Student: The target is a bacterial RidA family protein. Its site combines part of a helix with nearby strands and loops.

The target sequence is MSPRTITAFAFAALVAACSPQPPAQDTRGYVNPQSPGSSGGPFSGAVLAGNTLYVSGTLGLGSDRQVPATAEAEARNVLDNVKGTLADAGMTMDDLVSVQVFSSDVADYAAFNEVYRTYFEKEFPARAFVGAGPLLFGARFEVLGVAVKR

The starting minibinder, of 74 residues, is VRTFRIIVDPENLEAADESFARRLGRDDPEGARLFRDAVRTGSPEAIEAFRRRFPGARVQPLPPNFLEFSFAVD

The two are predicted to dock like this:
């Protein structure tokens, strides 16, 4: 085996690896999109860019659009809504990599965690739990997140 | 007329089933089965069977790994 043959093969492999890559995909997927004049707020439920899903801030109002009587019931509602949004983008709760929780009263932290831990079968995502002022509609929690296809 | 857009990962049929069930599945078990078959196989035959039940349904790639189903229900 000549040194020139090995060198030429290795060089060709390196050249092929350095070939221009195709343009990045600029296609977006939208979960529950909204347009001017629709009945929802001026935001999509989530936006898929490549393998990354950006989940909008989500509240846990009941079907009657009222705040549930307990922090635990409200935590179930908001996390069920996040789970549904993920499913509408082909993902599950275990695809979350980052979660942010805004809470109108940080005293609800333990109640939220008791419910929250039941929504994951694998490692928990990164998370912040942040005390905020009043949330829209008197909600206790607003949850947003980022999910990535495994 | 209600318009639905469902993003699916063919490698995650559980999420696809969950999404369809939340929207239509309990009221349309045949639609759910046709949806799952279309997602699982991606075959022209399965997609056409879905379109017969949901006229005007569209399936678009969302590279690199997703599909979007768009359809309307009266």
């Amino acid at each position: 085996m000549s040194p020139r043959t090995i060198t030429a093969f290795a060089f060709a492999a390196l050249v092929a690896a350095c070939s221009p890559q195709p343009p990045a995909q600029d296609t977006r997927g939208y979960v529950n999109p909204q347009s001017p004049g629709s009945s929802g707020g001026p935001f999509s439920g989530a936006v898929l860019a490549g393998n990354t899903l950006y989940v909008s801030g989500t509240l846990g109002l009941g079907s009657d659009r009222q705040v549930p009587a307990t922090a635990e019931a409200e935590a179930r509602n908001v996390l069920d809504n996040v789970k549904g949004t993920l499913a509408d983008a082909g993902m599950t709760m275990d695809d979350l990599v980052s979660v942010q929780v805004f809470s109108s009263d940080v005293a609800d932290y333990a109640a939220f965690n008791e419910v929250y831990r039941t929504y994951f079968e694998k490692e928990f995502p990164a998370r912040a739990f942040v005390g905020a002022g009043p949330l829209l509609f008197g909600a206790r929690f607003e949850v947003l997140g980022v999910a990535v296809k495994r | 007329v209600r318009t639905f857009r469902i993003i699916v990962d063919p490698e995650n049929l559980e999420a696809a089933d969950e999404s369809f069930a939340r929207r239509l599945g309990r009221d349309d078990p045949e639609g759910a089965r046709l949806f799952r078959d279309a997602v699982r196989t991606g075959s022209p035959e399965a997609i056409e069977a879905f379109r017969r039940r949901f006229p005007g349904a569209r399936v678009q790639p969302l590279p690199p790994n997703f599909l979007e189903f768009s359809f309307a229900v009266d």

How do they meet?

Tutor: Every structure and binding outcome here is computed, not measured. Binder Ile7 lies against target Gly29, Leu48 and Ala89. The binder's first helix offers Arg22 and Arg23 to target Asp88, while its Asp9 and Glu11 pair with target Lys149. Each trial edits the best binder so far, the parent sequence, and is judged against it.

Student: Glu68 to Gln changes a third-strand residue with no lasting target contact. Keep or toss?

Tutor: Toss; predicted binding worsens sharply. No reliable bound arrangement emerges, and the contacts don't explain why.

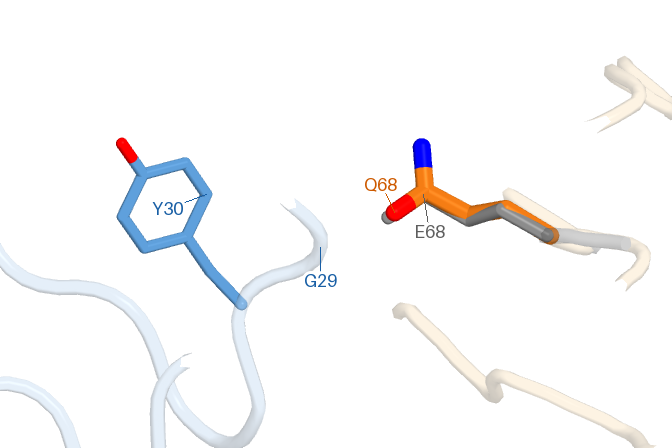
Glu68 to Gln near target Gly29 and Tyr30, with the old side chain gray, the new one orange and target residues blue. Dashes in these pictures mark polar contacts in a single prediction; the description keeps to bonds found in a majority of the models.

Student: Leu62, in the second strand, grazes target Thr27, Arg28 and Gly29. Does Leu62 to Glu retain less affinity?

Tutor: Yes, far less is predicted, and the binder's placement becomes uncertain. A charge may be costly where leucine sits.

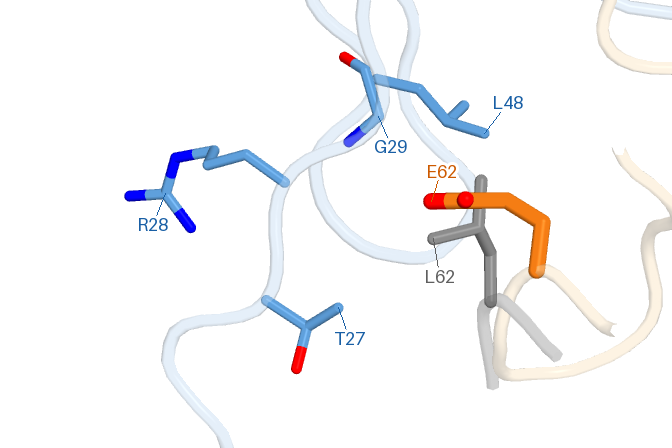
Leu62 to Glu near target Thr27, Arg28, Gly29 and Leu48.

Student: Ala15, in the first helix, rests on target Gly90 and Met91. Does Ala15 to Thr hold on more tightly?

Tutor: Seemingly not; its modelled grip stays similar, so alanine remains. Threonine meets target Ala87 and Gly90, but binder Asn12 loses its hydrogen bond to Gly90. Gains and losses may cancel.

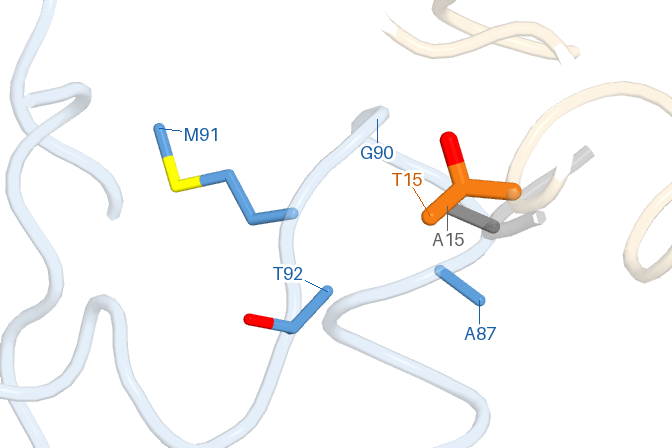
Ala15 to Thr near target Ala87, Gly90 and Met91.

Student: Besides its packing, first-strand Ile7 makes backbone hydrogen bonds with target Asp88 and Gly90. How does Ile7 to Val fare?

Tutor: Far worse in the prediction, with no convincing complex. Valine is just one carbon smaller, suggesting that this hydrophobic patch needs isoleucine's reach.

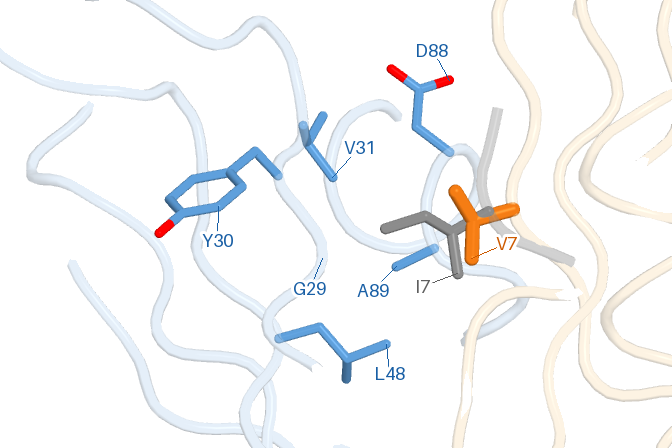
Ile7 to Val near target Gly29, Val31, Leu48 and Ala89.

Student: Phe4, on the same strand, has no regular target partner. Phe4 to Ile: keep or toss?

Tutor: Keep; computed binding improves. Isoleucine has no partner either, though binder Arg23 now presses against target Asp88. The effect looks indirect, perhaps because beta-branched side chains favor strands.

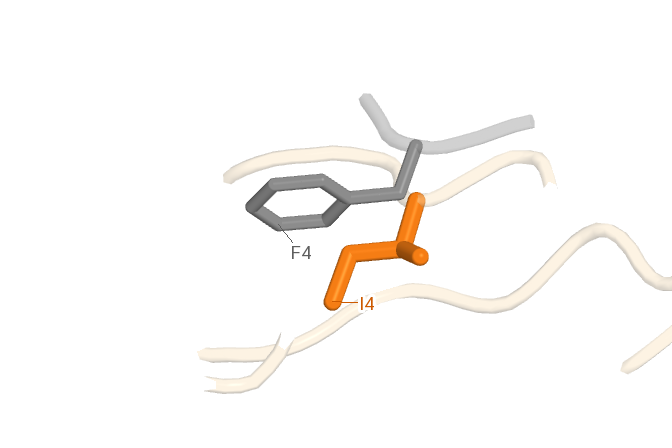
Phe4 to Ile, with no target residue close enough to draw.

Student: Loop residue Asn65 hydrogen-bonds to target Asn51 and touches target Lys149. Does Asn65 to Leu retain less affinity than the new parent sequence?

Tutor: Yes, much less is expected, and no dependable fit appears. Leucine's side chain cannot hydrogen-bond, which probably matters at this polar edge.

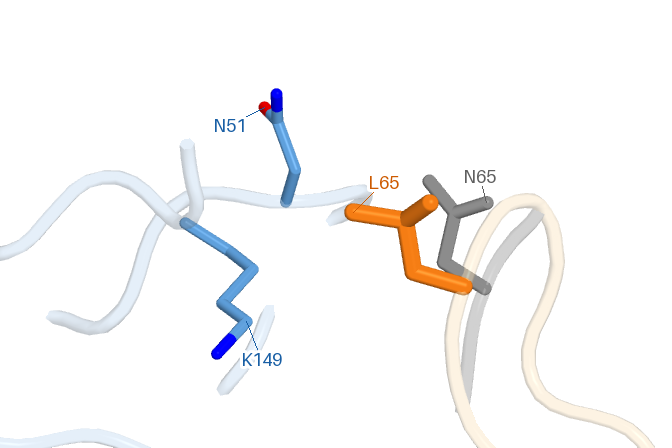
Asn65 to Leu near target Asn51 and Lys149.

Student: Glu68 still lacks a stable contact. With Ile4 present, does Glu68 to Gln hold on more tightly?

Tutor: Seemingly not; its predicted grip loosens greatly. Again the placement is uncertain, with no lost Glu68 contact to blame.

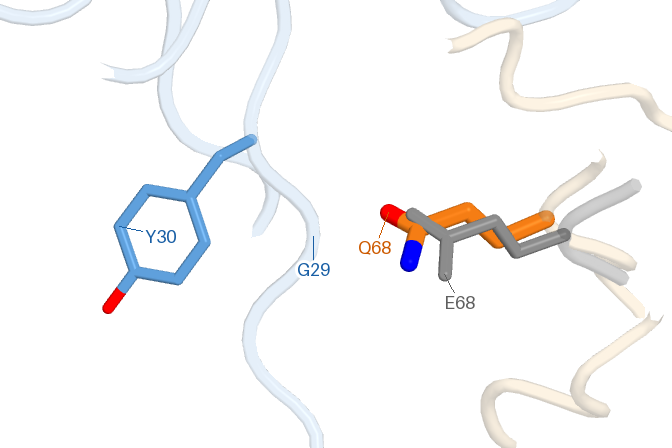
Glu68 to Gln beside target Gly29 and Tyr30.

Student: Leu62 now brushes target Leu48 as well as Thr27, Arg28 and Gly29. How does Leu62 to Asn fare?

Tutor: Far worse, as modelled, without a trustworthy complex. Asparagine is neutral, so charge alone cannot explain both replacements. Leucine's hydrophobic bulk may support the binder's fold or fit.

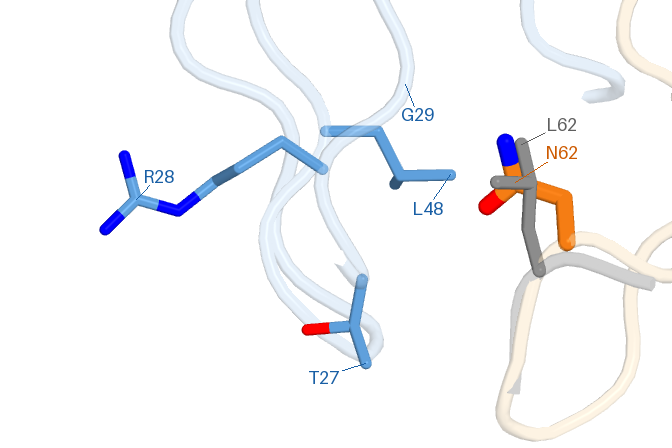
Leu62 to Asn, overlaid on the parent sequence's pose, near target Thr27, Arg28, Gly29 and Leu48.

Student: Gln60, in the second strand, makes no persistent target contact. Gln60 to Arg: keep or toss?

Tutor: Toss; predicted binding worsens. Arginine adds hydrogen bonds to the backbone of target Asp26 and Arg28, so the contacts leave the decline unexplained.

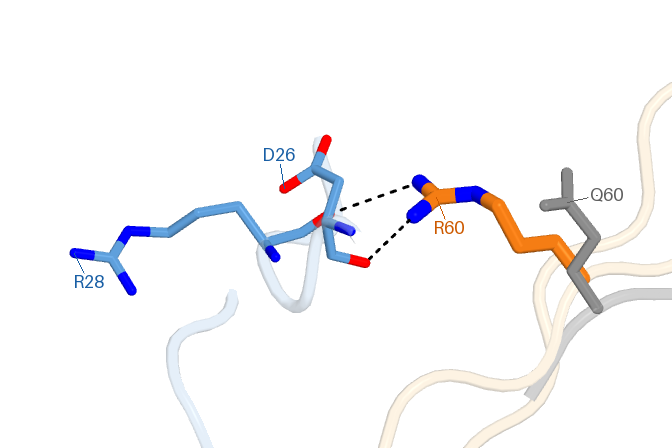
Gln60 to Arg near target Asp26 and Arg28.

Student: Loop residue Pro64 sits against target Gly50. Does Pro64 to Asn retain less affinity?

Tutor: Yes, it is predicted to retain less. Asparagine touches target Asn51 and hydrogen-bonds with target Gly50 and Lys149. However, binder Asn65 loses its contacts and binder Glu11 its salt bridge. Removing proline's rigidity may unsettle the loop.

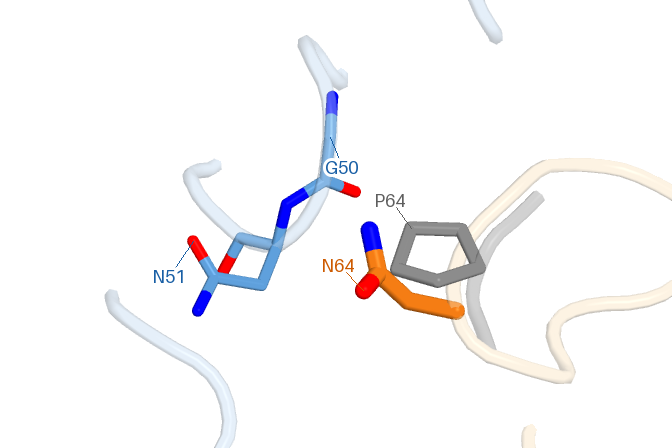
Pro64 to Asn near target Gly50 and Asn51.

Student: So Gln60 remains unengaged, and Pro64 stays on target Gly50. Do Gln60 to Arg and Pro64 to Asn together give a tighter hold?

Tutor: Seemingly yes, by the prediction, and both join the parent sequence. Arg60 hydrogen-bonds to target Arg28's backbone, while Asn64 touches target Asn51 and bonds through its backbone to target Lys149. Binder Pro63 gains target Thr27, though binder Asp9 and Glu11 lose contacts. Each edit is unfavorable alone, so together they may reposition this segment.

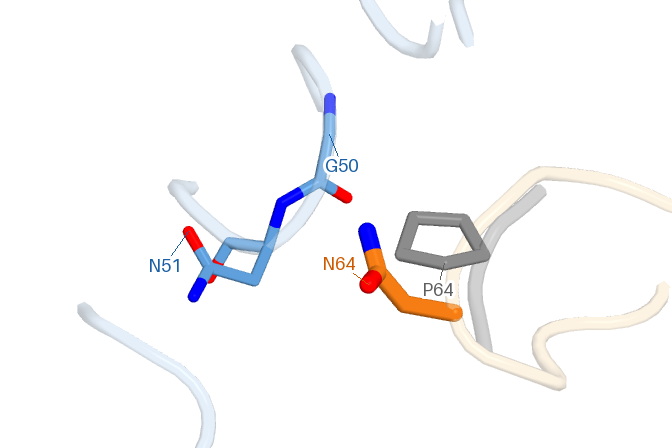
Pro64 to Asn in the paired edit, near target Gly50 and Asn51.

Student: Glu68 now skims target Gly29 and Tyr30. How does Glu68 to Gln fare here?

Tutor: It fares better in the prediction and is carried forward. Glutamine hydrogen-bonds to target Tyr30's backbone, and binder Thr3 and Arg5 gain bonds to target Asn32, although binder Ile7 loses its bond to target Gly90. Unlike glutamate, glutamine's side chain can donate a hydrogen bond, which perhaps pays only once the paired edits bring it within reach.

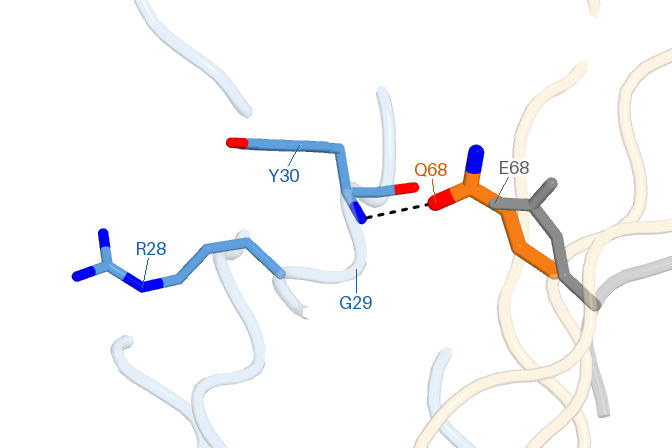
Glu68 to Gln near target Arg28, Gly29 and Tyr30.

Student: Third-strand Phe66 leans on target Leu48 and Lys149. Phe66 to Trp: keep or toss?

Tutor: Toss; modelled binding worsens. Tryptophan keeps those partners and adds target Met91, but binder Asn64 stops packing against target Asn51. The larger ring may displace the neighboring loop.

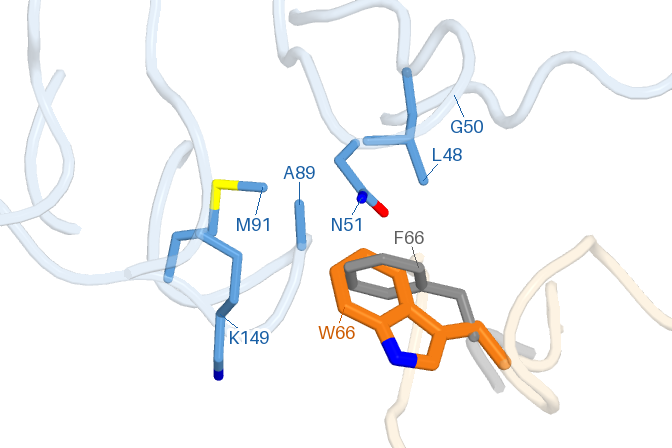
Phe66 to Trp near target Leu48, Asn51, Met91 and Lys149.

Student: First-strand Arg5 lies along target Tyr30 and Asn32, pairing backbones with the latter. Does Arg5 to Asn retain less affinity?

Tutor: Yes, far less is predicted. Asparagine touches target Pro33 instead, and binder Thr3, Ile6 and Ile7 all lose contacts, though Ile7 regains its bond to target Gly90. Arginine's long side chain probably helps seat the whole strand.

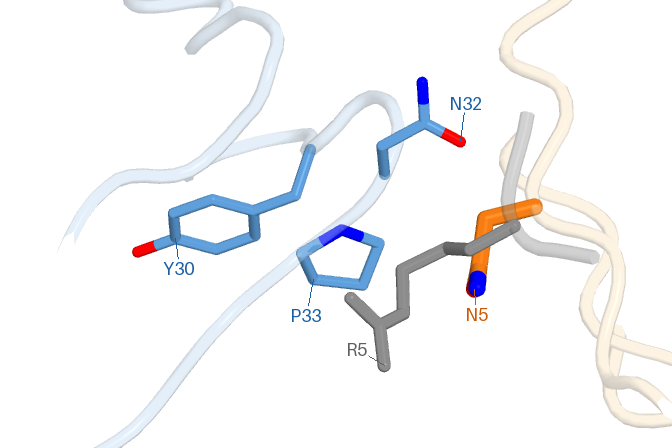
Arg5 to Asn near target Tyr30, Asn32 and Pro33.

Student: Ala15 now only grazes target Ala87 and Gly90. Does Ala15 to Val hold on more tightly?

Tutor: Seemingly yes; the computed grip tightens, and valine stays. It nestles against both residues, and binder Ile7 recovers its backbone bond to target Gly90. Nonpolar bulk may suit this spot better than threonine's hydroxyl, though the two trials have different parent sequences.

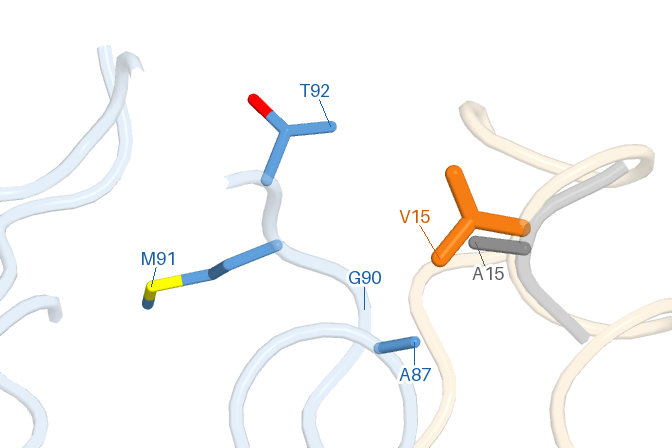
Ala15 to Val near target Ala87, Gly90 and Met91.

Student: Loop residue Glu11 no longer has a consistent target partner. How does Glu11 to Asp fare?

Tutor: About equally in the prediction, so glutamate remains. Aspartate is also unengaged, and shortening a free side chain of the same charge presumably changes little.

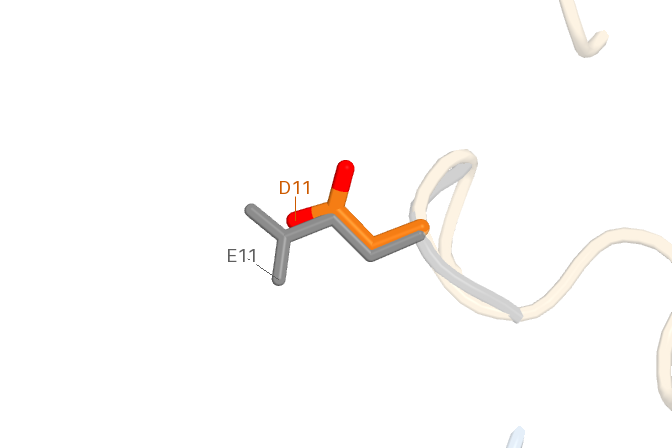
Glu11 to Asp, with no target residue close enough to draw.

Student: Asn64 touches and hydrogen-bonds to target Asn51. Asn64 to His: keep or toss?

Tutor: Toss; expected binding worsens. Histidine contacts target Gly50, Asn51 and Lys149 but lacks the Asn51 hydrogen bond, and binder Thr3 and Arg5 lose bonds to target Asn32. The ring may shift how the binder sits.

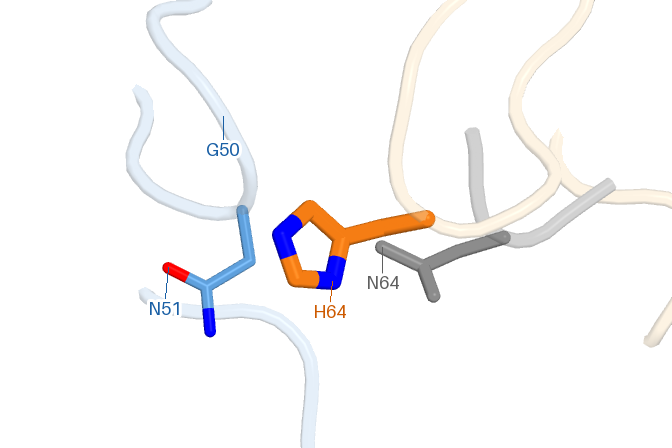
Asn64 to His near target Gly50 and Asn51.

Student: Which design is best overall?

Tutor: The one carrying Phe4 to Ile, Ala15 to Val, Gln60 to Arg, Pro64 to Asn and Glu68 to Gln. It is predicted to bind far better than the start, with a confidently modelled interface.

Its sequence is VRTIRIIVDPENLEVADESFARRLGRDDPEGARLFRDAVRTGSPEAIEAFRRRFPGARVRPLPNNFLQFSFAVD

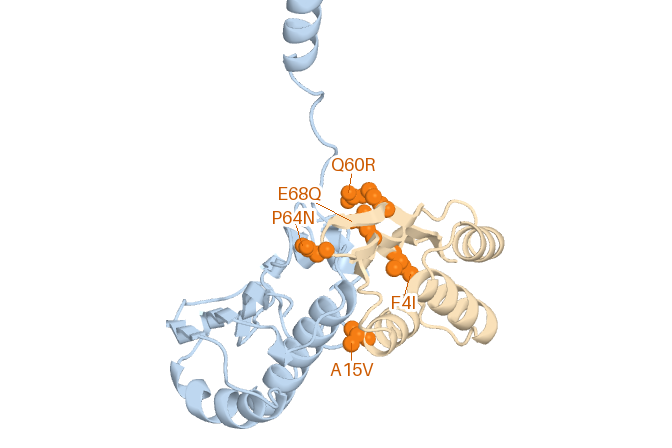
The final complex, with the target pale blue, the binder pale orange and side chains that differ from the start as orange spheres.

Student: What does this target want from a binder?

Tutor: The predictions favor a first strand anchored by backbone hydrogen bonds, with long Arg5 along target Tyr30 and Asn32, hydrophobic Ile7 against target Val31, Leu48 and Ala89, and Ile4 helping indirectly. On the binder's helix, they favor nonpolar Val15 against target Ala87 and Gly90. Binder Arg22 and Arg23 complement target Asp88, and binder Asp9 complements target Lys149, though no trial tests those three.

Elsewhere on the binder, they favor hydrophobic Leu62 and Phe66, asparagines at 64 and 65, and hydrogen-bond donors at 60 and 68 facing the target's backbone. Context matters: Arg60 and Asn64 help only together, and Gln68 only with that pair present. They disfavor shortening Arg5 or Ile7, making Leu62 polar, putting leucine at 65, and placing bulkier rings at 64 or 66.